Biochemist: How does a binder grip a mostly helical surface crowded with carboxylates, which are costly to strip of water, with a few hydrophobic side chains among them? That is the problem posed by this site on the DUF6966 domain-containing protein from Candidatus Berkiella cookevillensis. Our binder is a nanobody, numbered sequentially rather than by an antibody scheme.

The target sequence is: MCKRRKVTQSEEMIKIIKEIMILIEYDYIGKENRYYKYFEIVLERLNKPHDLKKMVKELRGLFGGMGTFNDFLLHKDLVTLLIEENDRLEEQKENLFSLCEEILGSDFK

The starting nanobody is: QVQLVESGGGLVQPGGSLRLSCAASGFTFRLRSFNWYRQVPGQGLEWVTSITRDGTARYADSVKGRFTVSRDNPKSTVSLQMNSLKPEDTGVYYCMAYGFSLGGGEHWGQGTQVTVSS

The two are predicted to dock like this:
Amino acid sequence: MCKRRKVTQSEEMIKIIKEIMILIEYDYIGKENRYYKYFEIVLERLNKPHDLKKMVKELRGLFGGMGTFNDFLLHKDLVTLLIEENDRLEEQKENLFSLCEEILGSDFK
Amino acid sequence: QVQLVESGGGLVQPGGSLRLSCAASGFTFRLRSFNWYRQVPGQGLEWVTSITRDGTARYADSVKGRFTVSRDNPKSTVSLQMNSLKPEDTGVYYCMAYGFSLGGGEHWGQGTQVTVSS
């Protein structure tokens, strides 16, 4: 009987990022969104040999103040927010944040 | 207004246990992830644990197997059960809520002191 192996941190990050990219496609800009393009590059790196801790240190910038991914919201058009989709996005942002903290351990600052 | 209040800290001997609580108000508790950090004197903040809205917990390697984070949505509290305490666990423990809908940032409590000493 084949036993199911434990999901690695890189595999977990890939799953979260894929969910985030699916959500960004709801935005009226779609795949031209700068965060979609950014995460495409991150996803490509995660599917090749990589230093996960080094990558996560670079990703930290997503969770800064204003003008970062932290305050990015999904819109149906220039003025209309996508309520349900933004709730789902917020959940995935928090999931990504907590996974990044786990990968970095005591290197938070 | 967002408010987080930690409690349950104290002086305990090595090998002892403490249970910390974080009481939260001013936002929809069940929709938020929560984090515990600790401040070691003379050093920066160290991430200790996180708990997501669905109850998935993550732990720093230094506390894995000894600490358990939990949440009680009806009571709007997060708890940290700390077992097999060591002198290196000494510090001020902070509860933190990080959420984009909270005004785009980190919301911290005032902290509770944990001292592990013989």

Structural biologist: Every structure and binding effect we discuss is computed, and nothing is measured. Each step is compared with the parent sequence, the best design up to that point.

Biochemist: What does L31M do in the binder's CDR1?

Structural biologist: It is predicted to diminish binding sharply. L31 only grazes target E94, yet with methionine there is no reliable pose. So slight a contact doesn't explain the loss.

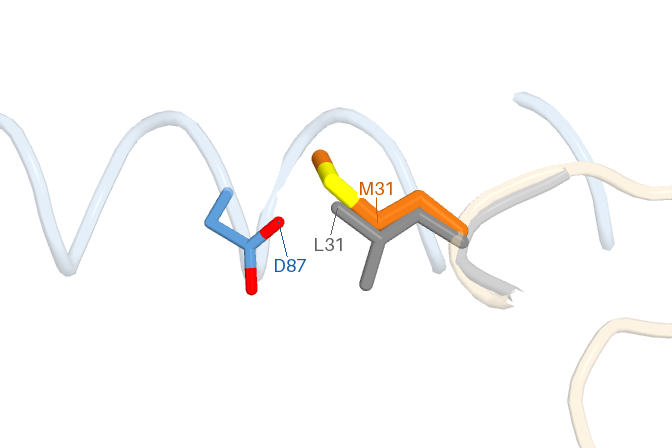
L31M is overlaid on the parent's pose near target D87, with the old side chain gray, the new one orange and target residues blue. Only one of the repeated predictions is pictured each time, with dashes for its possible hydrogen bonds; the description keeps to bonds found in a majority of the models.

Biochemist: And S101R, in CDR3?

Structural biologist: That is predicted to be very harmful. S101 hydrogen-bonds to target E90 through both backbone and side chain, while the arginine variant finds no convincing placement. Positive charge looks attractive beside glutamate, but a long side chain may be unable to reproduce serine's short-range geometry.

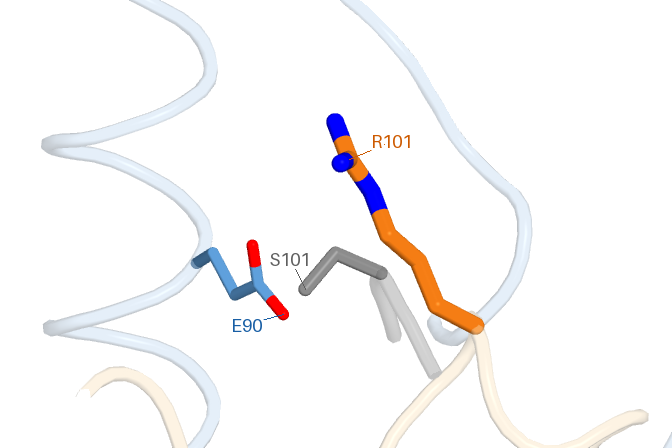
S101R is shown with target E90.

Biochemist: What about R32N+R58N?

Structural biologist: The pair is predicted to impair binding severely. R32 in CDR1 forms salt bridges with target E90 and E94. R58 in CDR2 bridges target E12 and E102, hydrogen-bonds to S98 and lies against S98, L99 and E102. With two shorter, neutral asparagines the pose becomes uncertain, though we can't divide the blame.

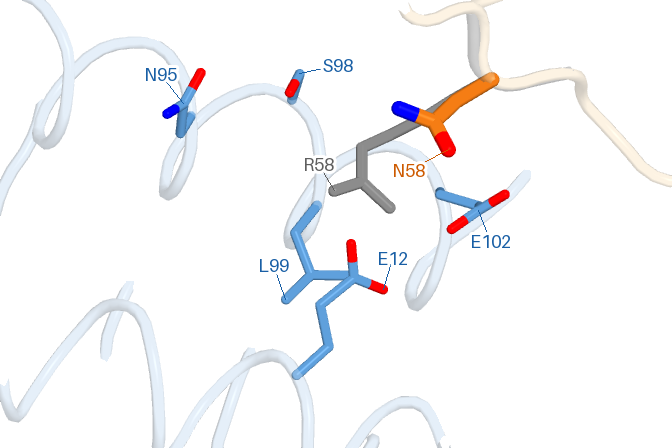
R58N is overlaid on the parent's pose with target E12, N95, S98, L99 and E102.

Biochemist: How does R32V fare?

Structural biologist: It is predicted to diminish binding, and no dependable pose emerges. Valine can't replace arginine's salt bridges to target E90 and E94, which suggests that this position needs charge, reach or both.

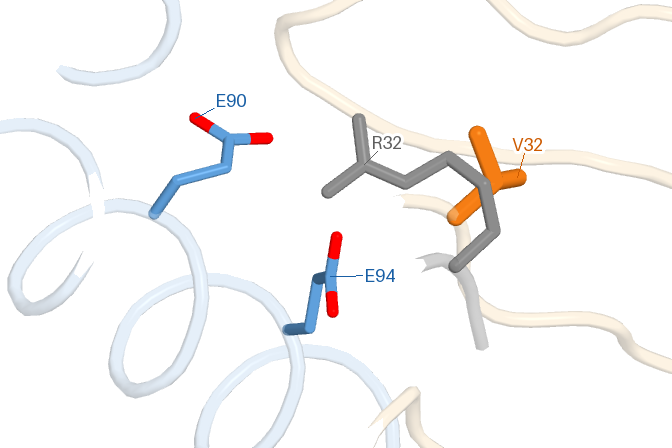
R32V appears beside target E90 and E94.

Biochemist: And R32K?

Structural biologist: Lysine is predicted to improve binding. It keeps both salt bridges while giving up arginine's packing against target E90. Its smaller charged tip may fit the two carboxylates more comfortably, although the contacts don't establish that. R32K enters the parent sequence.

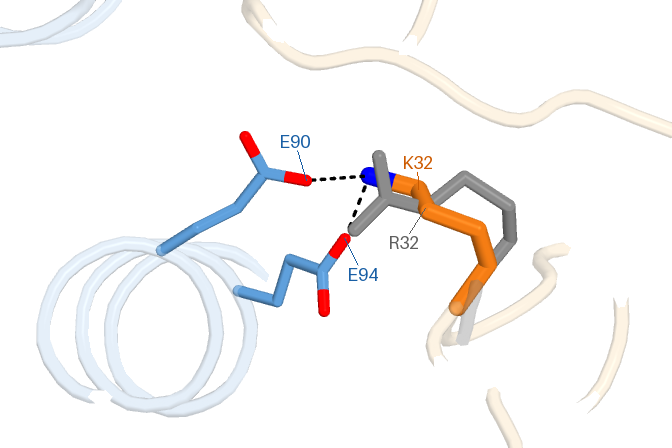
R32K is drawn with target E90 and E94.

Biochemist: What happens with T52P+G99D?

Structural biologist: Together they are predicted to be harmful. Position 52 in CDR2 brushes target N95 either way, and position 99 in CDR3 trades a faint contact with target E90 for one with N70. The larger change is next door: binder F100 leaves target L73 for F63, K93 and E94, and both F100 and S101 lose their backbone hydrogen bonds to E90. Replacing a flexible glycine with an acid could disturb that loop, but proline may contribute too.

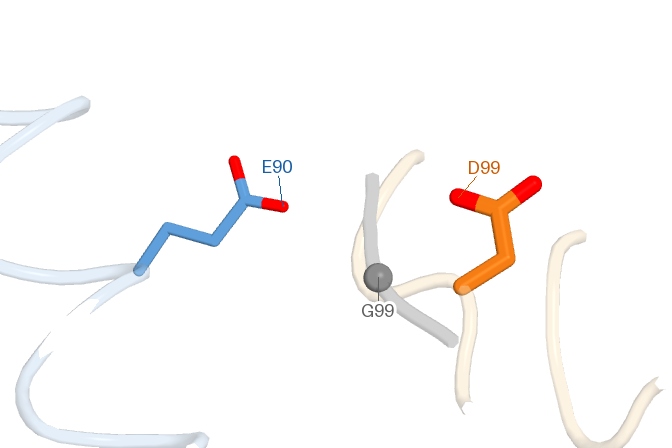
G99D is shown near target E90.

Biochemist: What about E106M, in CDR3?

Structural biologist: It is predicted to impair binding greatly. Binder E106 has no steady target contact, and the methionine variant has no trustworthy pose. Removing an acid might seem sensible against this surface, and the contacts offer no explanation for the result.

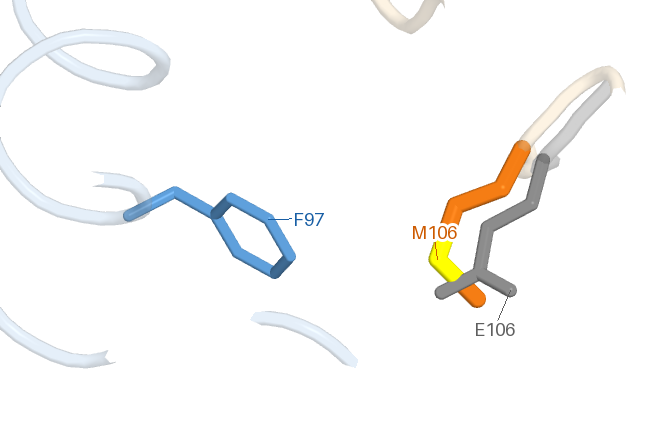
E106M is overlaid on the parent's pose near target F97.

Biochemist: What does R58K do?

Structural biologist: This swap is predicted to diminish binding drastically. Arginine's network with target E12, E102 and S98 gives way to an unresolved pose. Charge alone appears insufficient here, perhaps because the broad guanidinium group can donate hydrogen bonds to several separated partners in a way lysine cannot.

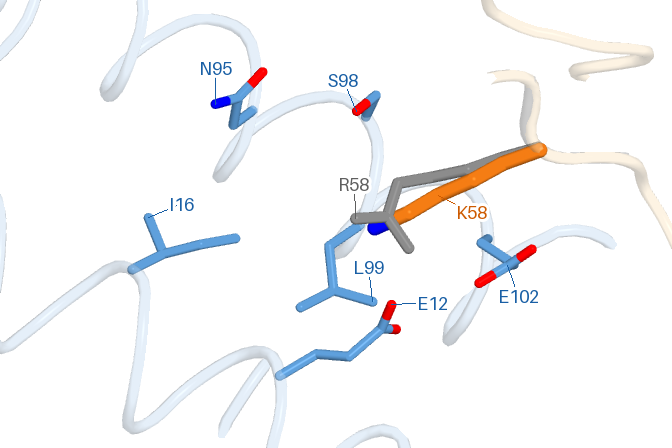
R58K is overlaid on the parent's pose with target E12, I16, N95, S98, L99 and E102.

Biochemist: And R58W+Y98R?

Structural biologist: That combination is predicted to be very harmful, leaving the placement uncertain. Tryptophan can't make R58's salt bridges, and arginine removes the CDR3 ring that rests against target N70, E94 and F97. Either could matter.

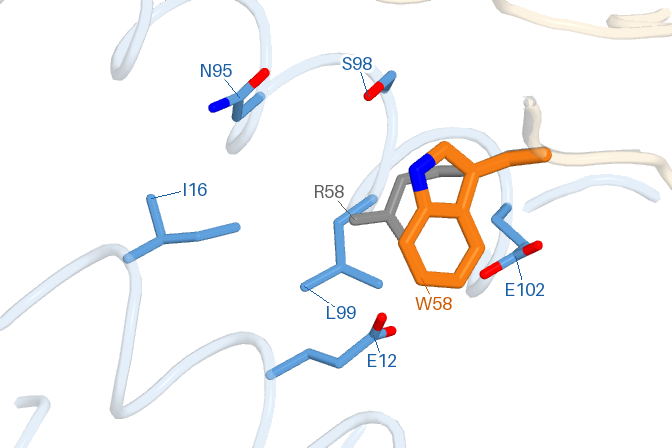
R58W is overlaid on the parent's pose with target E12, I16, N95, S98, L99 and E102.

Biochemist: How about R53K, in CDR2?

Structural biologist: It is predicted to impair binding substantially. Arginine bridges to target D87 and packs against E91. Lysine still lies against E91 and pairs with it, but loses D87, and the binder's framework Y37 loses its hydrogen bond to target E101. Arginine's extra reach may help seat the whole nanobody.

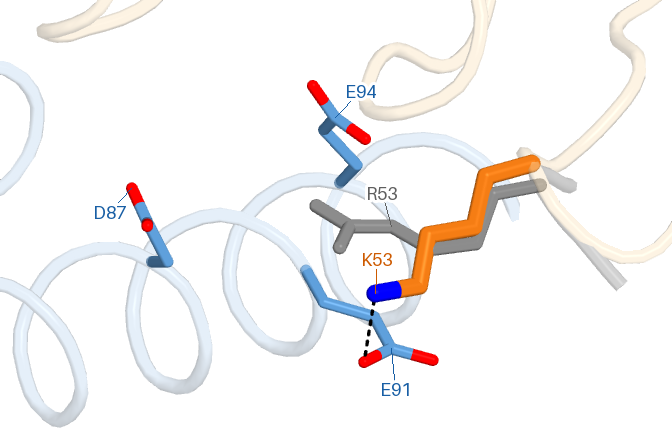
R53K is shown with target D87, E91 and E94.

Biochemist: What comes of S101G?

Structural biologist: Glycine is predicted to be strongly harmful. Serine's two hydrogen bonds to target E90 become glancing contacts with N70 and E90. Binder K32 also loses both salt bridges and S33 its backbone bond to target E94, which instead meets binder T52 and R53. The serine seems to help hold the interface in register.

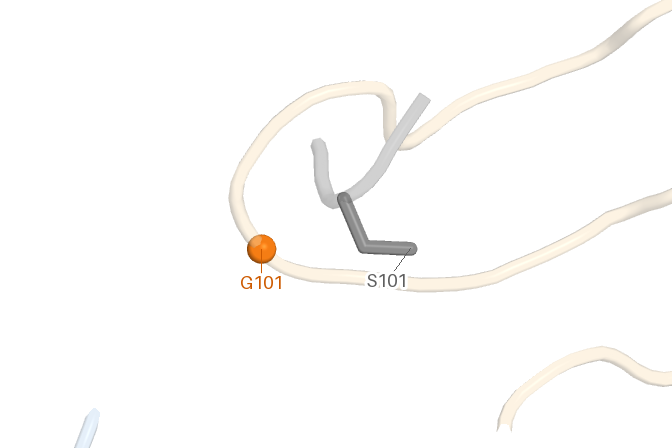
S101G is shown with the parent laid onto the new pose and no target residue close enough to draw.

Biochemist: And Y98F+E106M?

Structural biologist: This pair is predicted to boost binding. Binder F98 keeps tyrosine's packing against target N70, E94 and F97, while M106 reaches target F97, where glutamate had no steady contact. Dropping a hydroxyl and a charge may make a better hydrophobic cover for that ring. However, E106M alone is predicted to be very harmful and Y98F has no separate test, so the credit belongs to the pair. Both join the parent sequence.

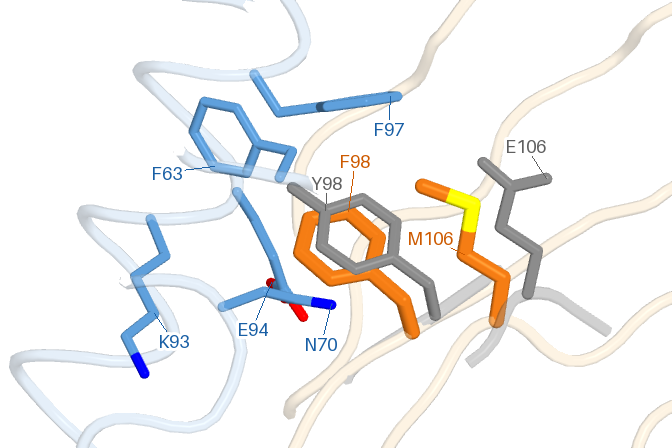
Y98F+E106M is drawn with target F63, N70, K93, E94 and F97.

Biochemist: What about R53I+F100Y?

Structural biologist: They are predicted to diminish binding markedly, and the pose is no longer credible. Isoleucine can't make R53's salt bridges, now to target D87 and E91. Tyrosine adds a hydroxyl to a ring that packs against target L73 and whose backbone bonds to E90. The lost charge is a plausible cause, but the two effects aren't separated.

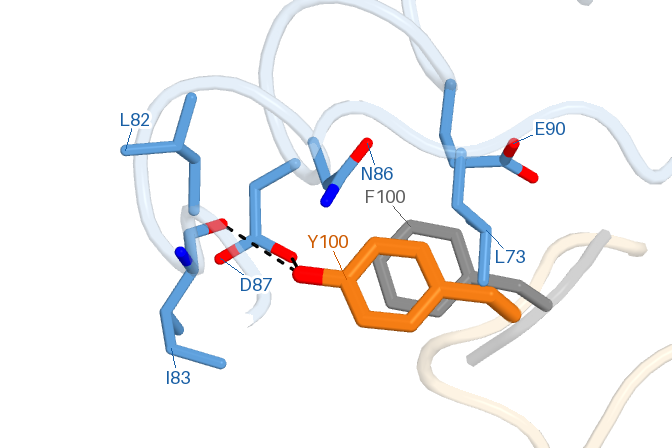
F100Y is shown with target L73, L82, I83, N86, D87 and E90.

Biochemist: What does N35F do in CDR1?

Structural biologist: It is predicted to be helpful. Asparagine scarcely reaches target F97, whereas phenylalanine packs against F97 and S98, probably filling spare room. Binder Y37 gains packing on target E101, binder S50 hydrogen-bonds to S98, and binder R53 switches a salt bridge from E91 to E94. Although binder F98 loses contact with target N70, N35F is carried into the parent sequence.

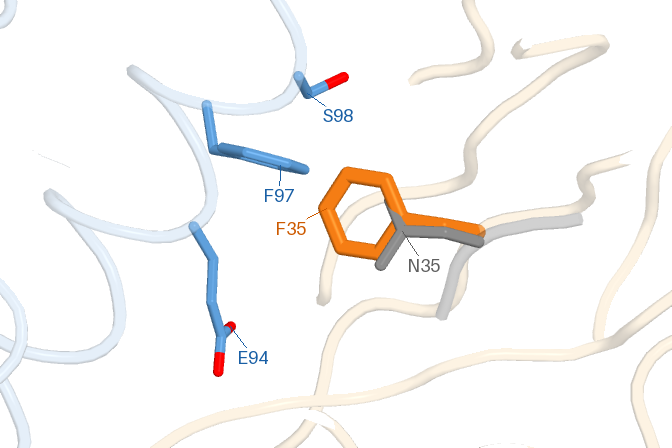
N35F appears with target E94, F97 and S98.

Biochemist: And Y59W, in CDR2?

Structural biologist: That is predicted to be harmless, with no clear gain. Either ring just skims target E102, so the extra bulk seems to find little use, and binder Y37 loses its packing on target E101. The parent sequence keeps tyrosine.

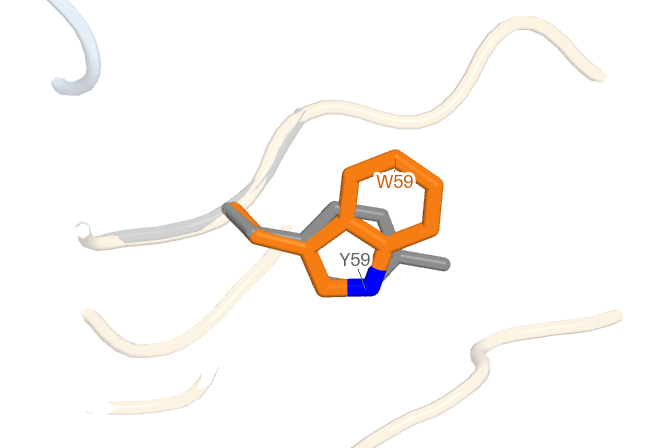
Y59W is shown with no target residue close enough to draw.

Biochemist: How does R58M+S101T turn out?

Structural biologist: It is predicted to impair binding heavily. Methionine lies against target S98 and E102 but loses arginine's salt bridges to E12 and E102 and its hydrogen bond to S98. Threonine keeps serine's bonds to target E90 and adds packing, and binder R53 gains a bond to the backbone of target D87. That points toward position 58, without proving threonine harmless.

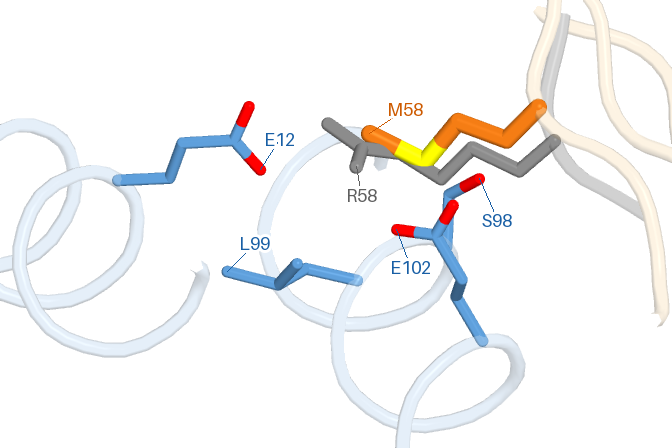
R58M is drawn with target E12, S98, L99 and E102.

Biochemist: What about S101G in the current parent sequence?

Structural biologist: Again it is predicted to be very harmful. Serine's bonds to target E90 disappear, glycine makes no steady contact, and binder F100 comes off target L73. The missing hydroxyl and a more flexible loop could both contribute.

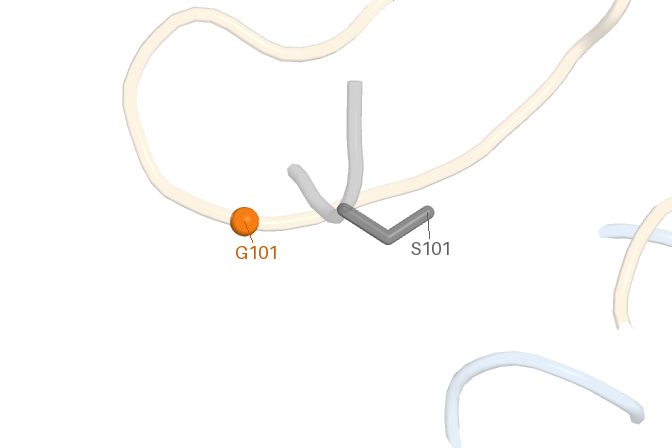
S101G is shown with the current parent laid onto the new pose and no target residue near enough to draw.

Biochemist: Which design comes out best overall?

Structural biologist: The one carrying R32K+N35F+Y98F+E106M. It is predicted to improve binding greatly over the start, with a confidently modelled interface.

Its sequence is: QVQLVESGGGLVQPGGSLRLSCAASGFTFRLKSFFWYRQVPGQGLEWVTSITRDGTARYADSVKGRFTVSRDNPKSTVSLQMNSLKPEDTGVYYCMAFGFSLGGGMHWGQGTQVTVSS

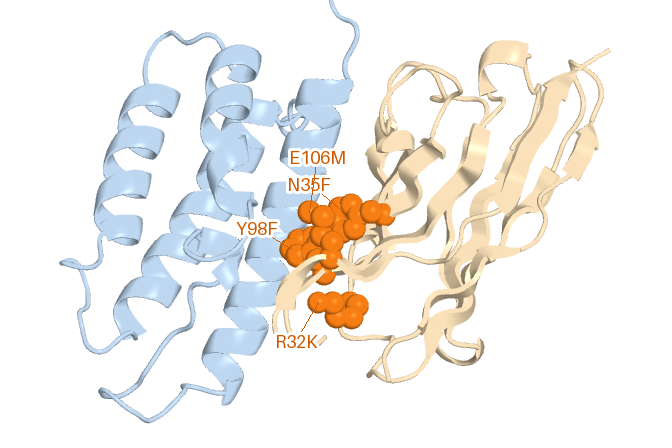
The final complex shows the target in pale blue, the binder in pale orange and the side chains that differ from the start as orange spheres.

Biochemist: So what does this target want from a binder?

Structural biologist: The predictions favor particular positive side chains facing its acids. Binder position 32 does best with lysine, bridging target E90 and E94. Position 53 favors arginine, reaching target D87 and E94, as does position 58, spanning E12 and E102. They also favor a small hydrogen-bonding residue, serine, at binder 101 against target E90, with binder F100 beside it on target L73.

Around target F97 they favor hydrophobic packing, from binder F35 and the F98 and M106 pair, alongside M96. Binder S33, Y37, W47, S50 and D61 add contacts along the target from E94 to D107, but no step tests them.

The predictions argue against treating lysine and arginine as interchangeable, removing the charge at binder 32, 53 or 58, or putting glycine or arginine at 101. They also warn against assuming that a residue with little target contact is free to change, as L31M and the lone E106M show.